# Changing the interface between an antibody Fv and a PIN family toxin

The target was the PIN family toxin component of a toxin-antitoxin system from *Prosthecomicrobium hirschii*.

Target sequence: MIDPFLIDECLYPGLVGVANARGHHATHVVHRGLQGRRDEHLMPFILQGNFIFVTSNTRDFLRLYAREAIHPGLILFLPGNLDRDLQAEFFAIALDTVEAMDDLINKVVEVRSDRSVTIRTLSKG

Starting Fv, numbered sequentially along each chain: VH: QVQLQQSGAELVKPGASVKLSCTPSGFPSTSRLIQWVKQRPEQGLEWIGRILIRNGITKYDPKFQGKATITADTSSNTAYLQLSSLTSEDTAVYYCASPNPGVGYSSGLHYWGQGTTVTVSS VL: DIEMTQSPSSLGVSVGEKVTMSCKSSQNLLNKYNGKNLLAWYQQKPGQSPKLLIYWASTRESGVPDRFTGTGSGTDFTLTISSVKAEDLAVYYCQQSYSKILTFGAGTKLELK

Backbone model:
Amino acid sequence: MIDPFLIDECLYPGLVGVANARGHHATHVVHRGLQGRRDEHLMPFILQGNFIFVTSNTRDFLRLYAREAIHPGLILFLPGNLDRDLQAEFFAIALDTVEAMDDLINKVVEVRSDRSVTIRTLSKG
Amino acid sequence: QVQLQQSGAELVKPGASVKLSCTPSGFPSTSRLIQWVKQRPEQGLEWIGRILIRNGITKYDPKFQGKATITADTSSNTAYLQLSSLTSEDTAVYYCASPNPGVGYSSGLHYWGQGTTVTVSS
Amino acid sequence: DIEMTQSPSSLGVSVGEKVTMSCKSSQNLLNKYNGKNLLAWYQQKPGQSPKLLIYWASTRESGVPDRFTGTGSGTDFTLTISSVKAEDLAVYYCQQSYSKILTFGAGTKLELK
Repeated sequence: MIDPFLIDECLYPGLVGVANARGHHATHVVHRGLQGRRDEHLMPFILQGNFIFVTSNTRDFLRLYAREAIHPGLILFLPGNLDRDLQAEFFAIALDTVEAMDDLINKVVEVRSDRSVTIRTLSKG
Repeated sequence: QVQLQQSGAELVKPGASVKLSCTPSGFPSTSRLIQWVKQRPEQGLEWIGRILIRNGITKYDPKFQGKATITADTSSNTAYLQLSSLTSEDTAVYYCASPNPGVGYSSGLHYWGQGTTVTVSS
Repeated sequence: DIEMTQSPSSLGVSVGEKVTMSCKSSQNLLNKYNGKNLLAWYQQKPGQSPKLLIYWASTRESGVPDRFTGTGSGTDFTLTISSVKAEDLAVYYCQQSYSKILTFGAGTKLELK
């Protein structure tokens, strides 16, 4: 069973339905009443809830996750201005990858504009 | 048309290795989850493991670890099953199979290759 | 690992008969987030590759005749053929995909008399 997903404010809330249809638990920052929070203030919630976080805010979250010794995983859509349909496509690509992995502990899954996927380890050492 | 094309039959000696291939064609997606299934003569189906071709990510049934090595070549969109240290127990038909894209791996194996017969002669 | 137990191991029937066969899993196969039981049924005719009949316990794959029906939930599943045809001679396998390690049942062989 894959850890729950938390979808960032910058992404379409309908992505929750994409995850649920594939048998995964998901929620959205707005649905949890976390809208407008600074990125660093989301980290305790993410870590305590064991969420795999999904965002297009690459630079800020890479920096925050690099400070963590252990984290549940991070999914990045590298293009920053995806419309709703493209977000669903990119999330489906990410889910195909995540479903094939044992877990996402200390991993970052990056979906690129050419639909290629990079998986790398990122943690505080 | 959607196909999983497998390599031809193999006649091999005990102790040798063999490498089988499975090439998807006619699929709209380049990301394929390829599963390998063994069937000994007059026996049931045994799942060996799988690979996501896009990334090379594998998972094996523990009883095949050390026997089977699953790899992929993204440029040719081909998955491979290598069997090492062959014995008579490895004589079987080997299938590749794949779930329907977009519904996840939990929906069953919608597409099957024609099977590759491996015969380990004593 | 999740064990899959099929019964009977073989079954003799006449054309037109209703047939049922059982598949039991050692663990609950229900995914609570999508409401699907992660159980599939396959048909394998002699000399052929397996063919998917039913997925998610009760969803018929495209092109499968409506005489094939999957039912059950949790740990207990049934495949029913409402009126057997001669072409249904095959071994039928169930398979769970709840675990990342997939497992098949041993099969039920359907023989026509």

Every structure and every change in binding described here was predicted, not measured.

## 1. VH Leu52Arg

VH Leu52Arg was predicted to render the Fv far less potent at binding than the starting template. In CDR-H2, Leu52 had rested against target Ala100; with arginine, no reliable binding pose emerged. A long, charged side chain probably suited this small nonpolar contact poorly. Leucine was retained.

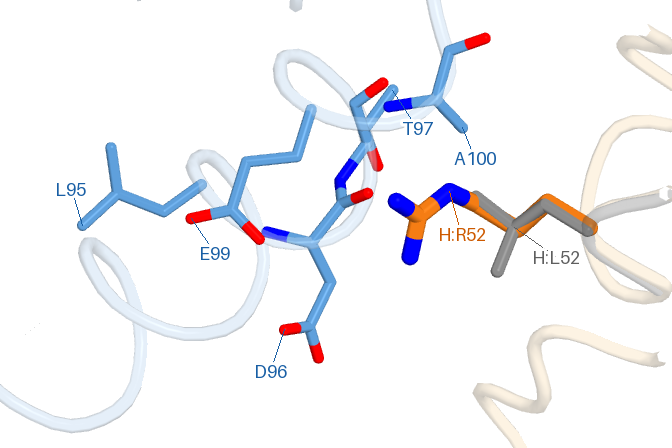
VH Leu52Arg, overlaid on the template's pose near target Asp96, Thr97 and Ala100, with the old side chain gray, the new one orange and target residues blue. These views use one predicted model apiece and draw its polar contacts as dashes; some don't hold up in repeat predictions, and the text doesn't count them.

## 2. VH Gly104Glu + VH Tyr105Val + VL Asn31Glu

Predicted affinity after VH Gly104Glu + VH Tyr105Val + VL Asn31Glu stood far below that of the template. In CDR-H3, Gly104 had lacked a steady partner, while Tyr105 lay against target Glu99. In CDR-L1, Asn31 had hydrogen-bonded to the backbone of target Gly23. The variant could not be placed with confidence and was dropped. Added negative charge near Glu99 may have hurt, but no change was tested separately.

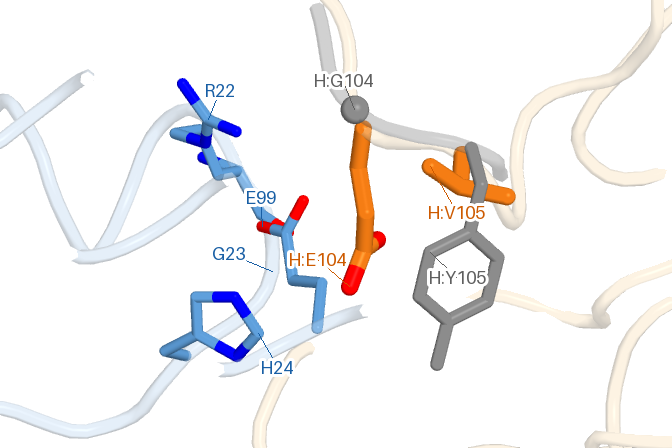
VH Gly104Glu + VH Tyr105Val with target Arg22, Gly23, His24 and Glu99.

## 3. VH Leu52Arg + VH Tyr105Lys + VL Tyr98Leu

Following VH Leu52Arg + VH Tyr105Lys + VL Tyr98Leu, the modelled complex showed severely impaired binding. The original VH residues had met target Ala100 and Glu99, and Tyr98 in CDR-L3 had grazed target Met1. Again there was no dependable pose, and the template stood. Since Leu52Arg had been very damaging alone, the result said little about its companions.

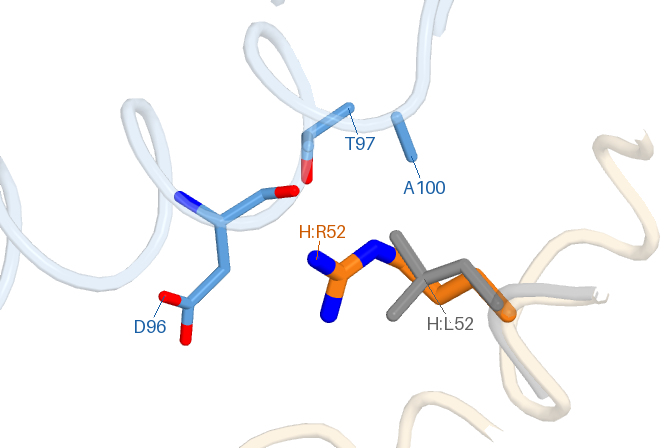
VH Leu52Arg, overlaid on the template's pose beside target Asp96, Thr97 and Ala100.

## 4. VL Leu38Tyr

VL Leu38Tyr was a winner for predicted binding. Leucine at this CDR-L1 position had made no consistent contact, whereas tyrosine lightly touched target Arg22 and Gly23. The longer aromatic side chain may have begun to fill a gap, although such light contacts explained the gain only partly. This variant became the template.

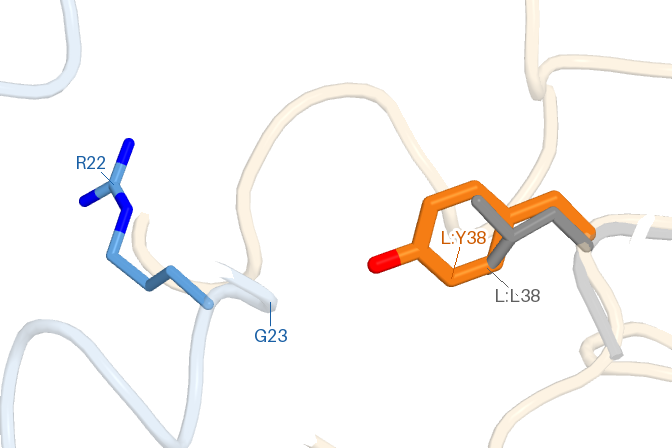
VL Leu38Tyr with target Arg22 and Gly23.

## 5. VH Pro101Ser + VH Ser106Phe + VL Tyr98Glu

VH Pro101Ser + VH Ser106Phe + VL Tyr98Glu, when placed in the template, shifted computed binding unfavorably. Neither CDR-H3 position had steadily engaged the target. Now Ser101 brushed target Arg22 and Asp96, and Phe106 packed against target Met1 and Glu99. VL Glu98 also lay against Met1, which tyrosine had only grazed.

Elsewhere, VH Leu52 reached target Thr97 and the VH Tyr105 backbone hydrogen-bonded to Glu99, while VL Tyr33 lost target Gly23. The new contacts did not explain the decline. Losing proline's rigidity or putting a charge beside methionine might have outweighed them. None of the changes was kept.

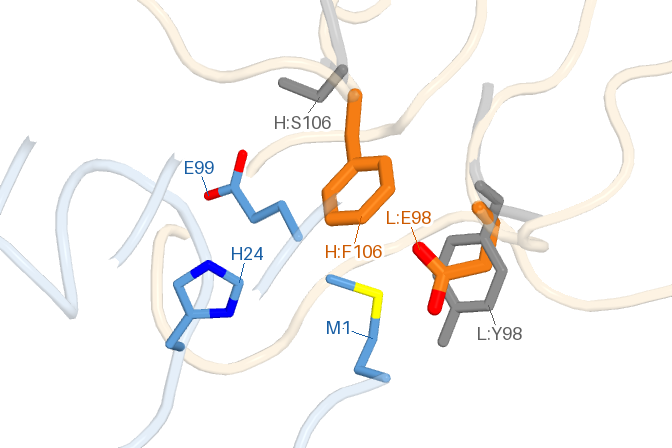
VH Ser106Phe + VL Tyr98Glu with target Met1, His24 and Glu99.

## 6. VH Arg50Ile + VH Gly104Arg + VL Tyr33Ser

With VH Arg50Ile + VH Gly104Arg + VL Tyr33Ser, the modelled association seemed to deteriorate sharply. Arg50 in CDR-H2 had packed against target Ala100 and hydrogen-bonded to its backbone. VH Gly104 had skimmed target Arg22 and Glu99, and Tyr33 in CDR-L1 had covered target Gly23, His24 and His25. The variant gave no trustworthy pose and was discarded. The shorter side chains probably gave up contacts, and arginine may have crowded the glycine site, but these effects could not be separated.

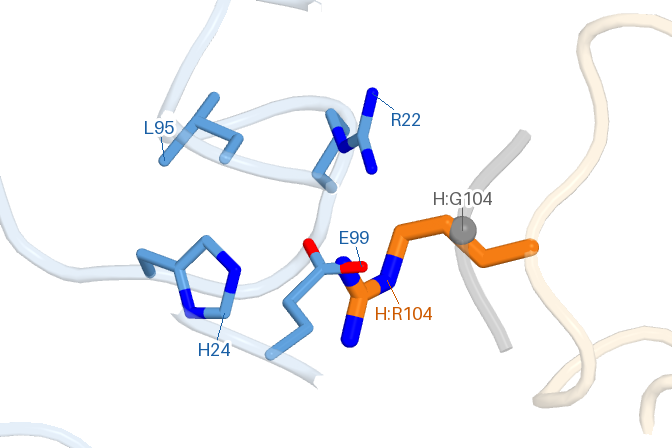
VH Gly104Arg, overlaid on the template's pose near target Arg22, His24, Leu95 and Glu99.

## 7. VH Arg50Gln

VH Arg50Gln was predicted to make the Fv a less potent binder than the template. Glutamine lost the hydrogen bond to the backbone of target Ala100 and scarcely reached that residue. VH Lys59 now leaned on Ala100 and lost its salt bridge to target Asp102. Arginine's reach thus appeared to support both its own contact and a neighbor's, and it was retained.

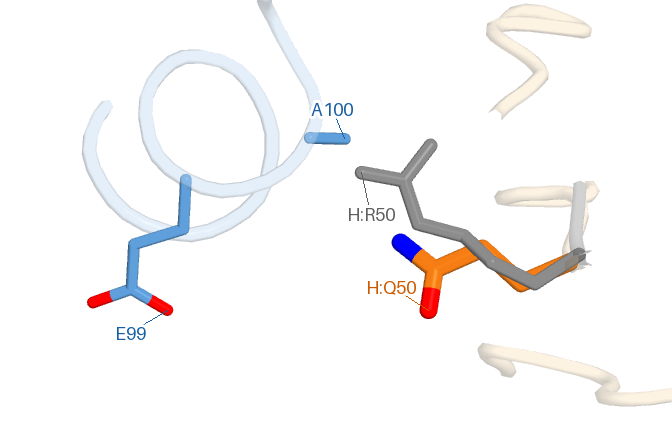
VH Arg50Gln with target Glu99 and Ala100.

## 8. VH Gly102Glu

Computed affinity after VH Gly102Glu stood below that of the template. This CDR-H3 glycine had lightly touched target Arg22. Despite its complementary charge, glutamate found no steady partner, and VH Arg54 lost its packing against target Val117. The loop may have needed glycine's small size or backbone freedom, and the change was not kept.

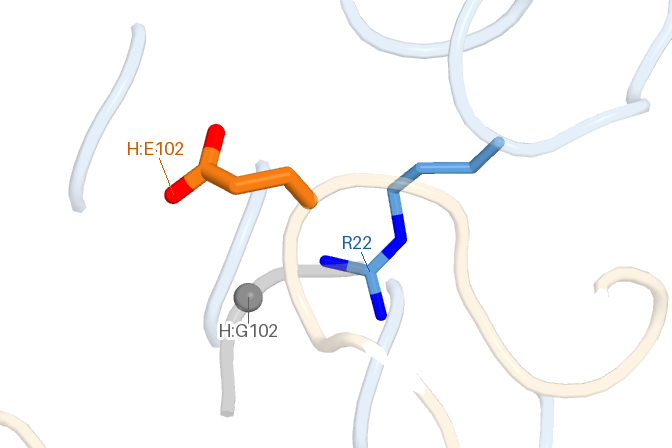
VH Gly102Glu with target Arg22.

## 9. VH Tyr105Ala

Following VH Tyr105Ala, the complex showed improved predicted binding. In the template, tyrosine had hydrogen-bonded to the backbone of target Asp96 and packed against target Glu99 and Ala100. Alanine made no steady contact, so the contacts did not account for the gain. Possibly the large ring had cost more to accommodate than its interactions repaid. VH Ala105 joined VL Tyr38 in the template.

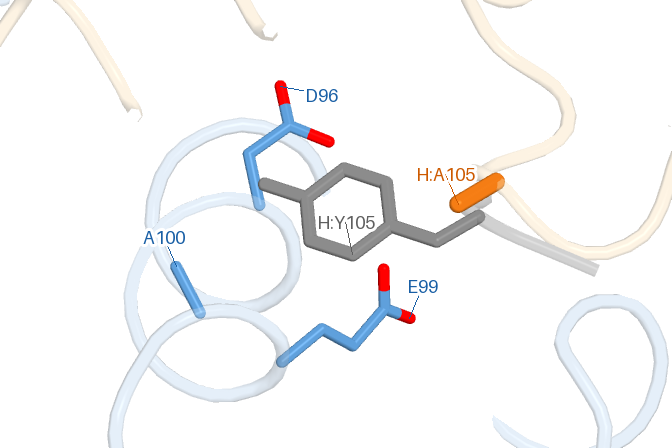
VH Tyr105Ala with target Asp96, Glu99 and Ala100.

## 10. VH Val103Leu + VH Ser106Phe + VL Asn31Tyr

VH Val103Leu + VH Ser106Phe + VL Asn31Tyr came out a winner for modelled binding. In CDR-H3, Val103 and Ser106 had lacked stable contacts; Leu103 now grazed target Ala21 and Arg22, and Phe106 settled against target Met1, Ile2, His24 and Glu99. VL Tyr31 exchanged asparagine's contacts with target Gly23 for packing against Met1 and His24 and a hydrogen bond to the Ile2 backbone.

VH Ala105 also gained packing and, through its backbone, a hydrogen bond with Glu99, and VH Leu52 reached target Asp96. VH Arg54 lost target Val117, and VL Tyr33 lost Gly23 and His24. The new rings plausibly helped by burying surface around Met1 and His24, but no single change could be credited, and Phe106 had also appeared in the unfavorable variant 5. All three entered the template.

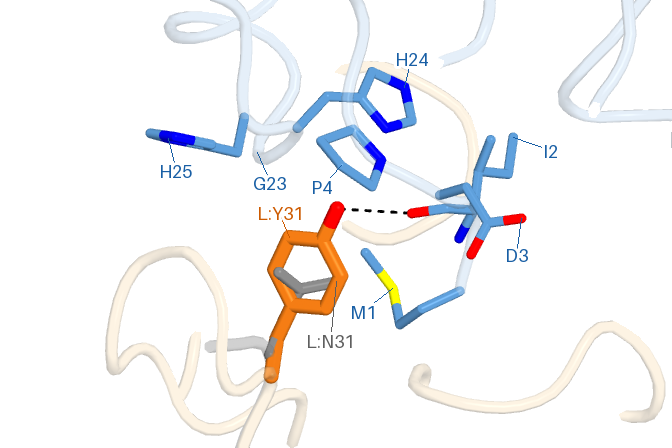
VL Asn31Tyr, with the old Fv overlaid on the new pose, near target Met1, Ile2, Gly23 and His24.

## 11. VL Ser97Tyr

VL Ser97Tyr, when placed in the template, shifted predicted binding strongly for the worse. This CDR-L3 serine had only brushed target Met1, and tyrosine held no contact of its own. The losses lay elsewhere: VH Phe106 no longer packed against Met1, nor VL Tyr31 against target His24, nor VL Tyr38 against target Gly23. The added bulk probably displaced these rings, and serine was retained.

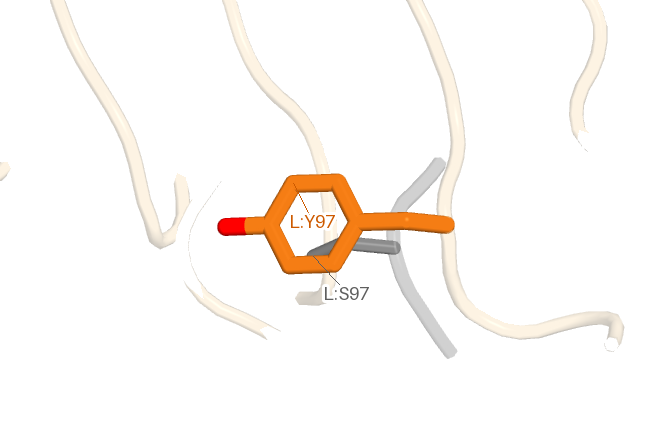
VL Ser97Tyr, with no target residue close enough to be drawn.

## 12. VL Tyr98Thr

With VL Tyr98Thr, the computed association seemed to hold. Both residues packed against target Met1 and formed a backbone-to-backbone hydrogen bond with it, suggesting that the ring was dispensable.

Nearby contacts were traded. VL Tyr31 gained packing with target Ile2, VL Lys36 met target Gly23, and VL Asn34 bonded to the backbone of target His24. In exchange, VH Phe106 lost target Glu99, VL Tyr38 stopped packing against Gly23, and VL Lys100 lost its bond to the backbone of target Val98. With no clear gain, the template kept tyrosine.

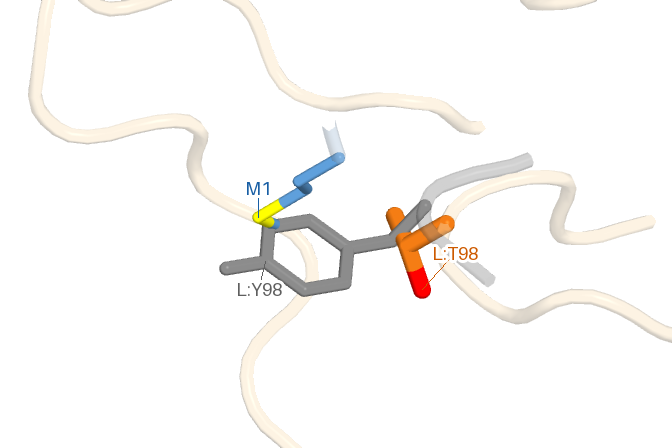
VL Tyr98Thr with target Met1.

## 13. VH Arg54Tyr + VH Asn55Lys + VH Ala105Arg

VH Arg54Tyr + VH Asn55Lys + VH Ala105Arg was predicted to leave the Fv less potent at binding than the template. In CDR-H2, Arg54 had lain against target Ile93 and hydrogen-bonded to the backbone of target Arg115; tyrosine merely skimmed target Val117. Lys55 bonded to the Val117 backbone, replacing asparagine's bond to target Thr97. In CDR-H3, Arg105 preserved alanine's contacts with target Glu99 and added a hydrogen bond to that residue's backbone.

VH Ser31 gained a bond to target Asp96, but VH Leu52 lost Asp96 and VH Arg50 lost its hold on target Ala100. Disturbing CDR-H2 probably outweighed the additions, although the responsible change was not isolated. The variant was set aside.

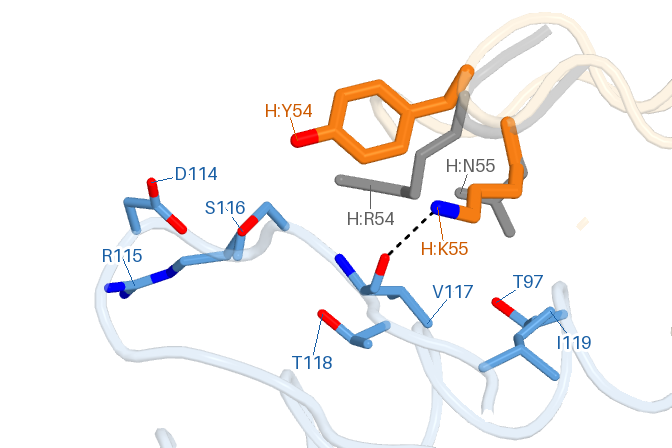
VH Arg54Tyr + VH Asn55Lys with target Thr97, Arg115, Val117 and Ile119.

## 14. VL Lys100Asn

Predicted affinity after VL Lys100Asn stood about level with that of the template. This CDR-L3 lysine had hydrogen-bonded to the backbones of target Val98, Met101 and Asp102 and packed against Met101 and Asp102. Asparagine kept only the Asp102 backbone bond. The lost interactions may have done little more than repay the cost of removing water from lysine's charge. The template was unchanged.

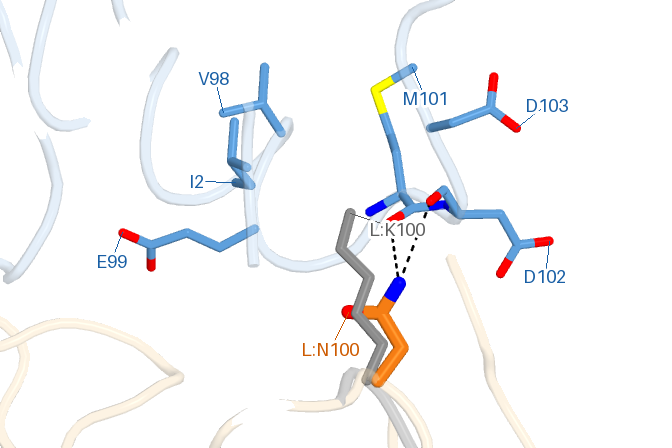
VL Lys100Asn with target Val98, Met101 and Asp102.

## The final design and the target's preferences

The best design was variant 10, which carried VH Val103Leu + VH Tyr105Ala + VH Ser106Phe + VL Asn31Tyr + VL Leu38Tyr. It was predicted to bind far better than the starting Fv, and its interface was modelled with confidence.

Final Fv: VH: QVQLQQSGAELVKPGASVKLSCTPSGFPSTSRLIQWVKQRPEQGLEWIGRILIRNGITKYDPKFQGKATITADTSSNTAYLQLSSLTSEDTAVYYCASPNPGLGAFSGLHYWGQGTTVTVSS VL: DIEMTQSPSSLGVSVGEKVTMSCKSSQNLLYKYNGKNYLAWYQQKPGQSPKLLIYWASTRESGVPDRFTGTGSGTDFTLTISSVKAEDLAVYYCQQSYSKILTFGAGTKLELK

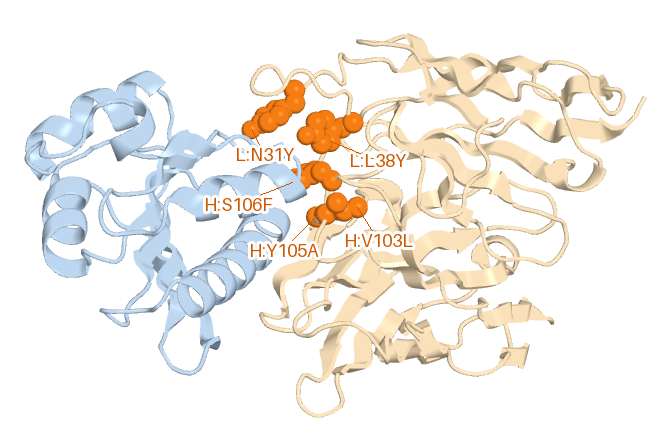
The whole final complex, with the target pale blue, the Fv pale orange and side chains that differ from the start as orange spheres.

Around target Met1, Ile2 and Arg22 to His25, the predictions favored aromatic side chains. VH Phe106 and VL Tyr31, Tyr33, Tyr38 and Trp56 covered this surface, although only Tyr38 was tested alone. Along the helix bearing target Asp96 to Ala100 and the residues beside it, they favored the original CDR-H2: a long hydrogen-bond donor at Arg50, nonpolar Leu52 and Ile57 against Ala100, Arg54 and Asn55 bonding to target Arg115 and Thr97, and positive Lys59 opposite target Asp102.

Small residues were preferred at VH 102, VH 105 and VL 97, while VL 98 tolerated threonine and VL 100 asparagine. The predictions argued against arginine at VH 52, shortening VH Arg50, glutamate at VH 102 and a bulky ring at VL 97. Overall, they favored adding bulk only where it could reach the target while leaving the main neighboring contacts in place.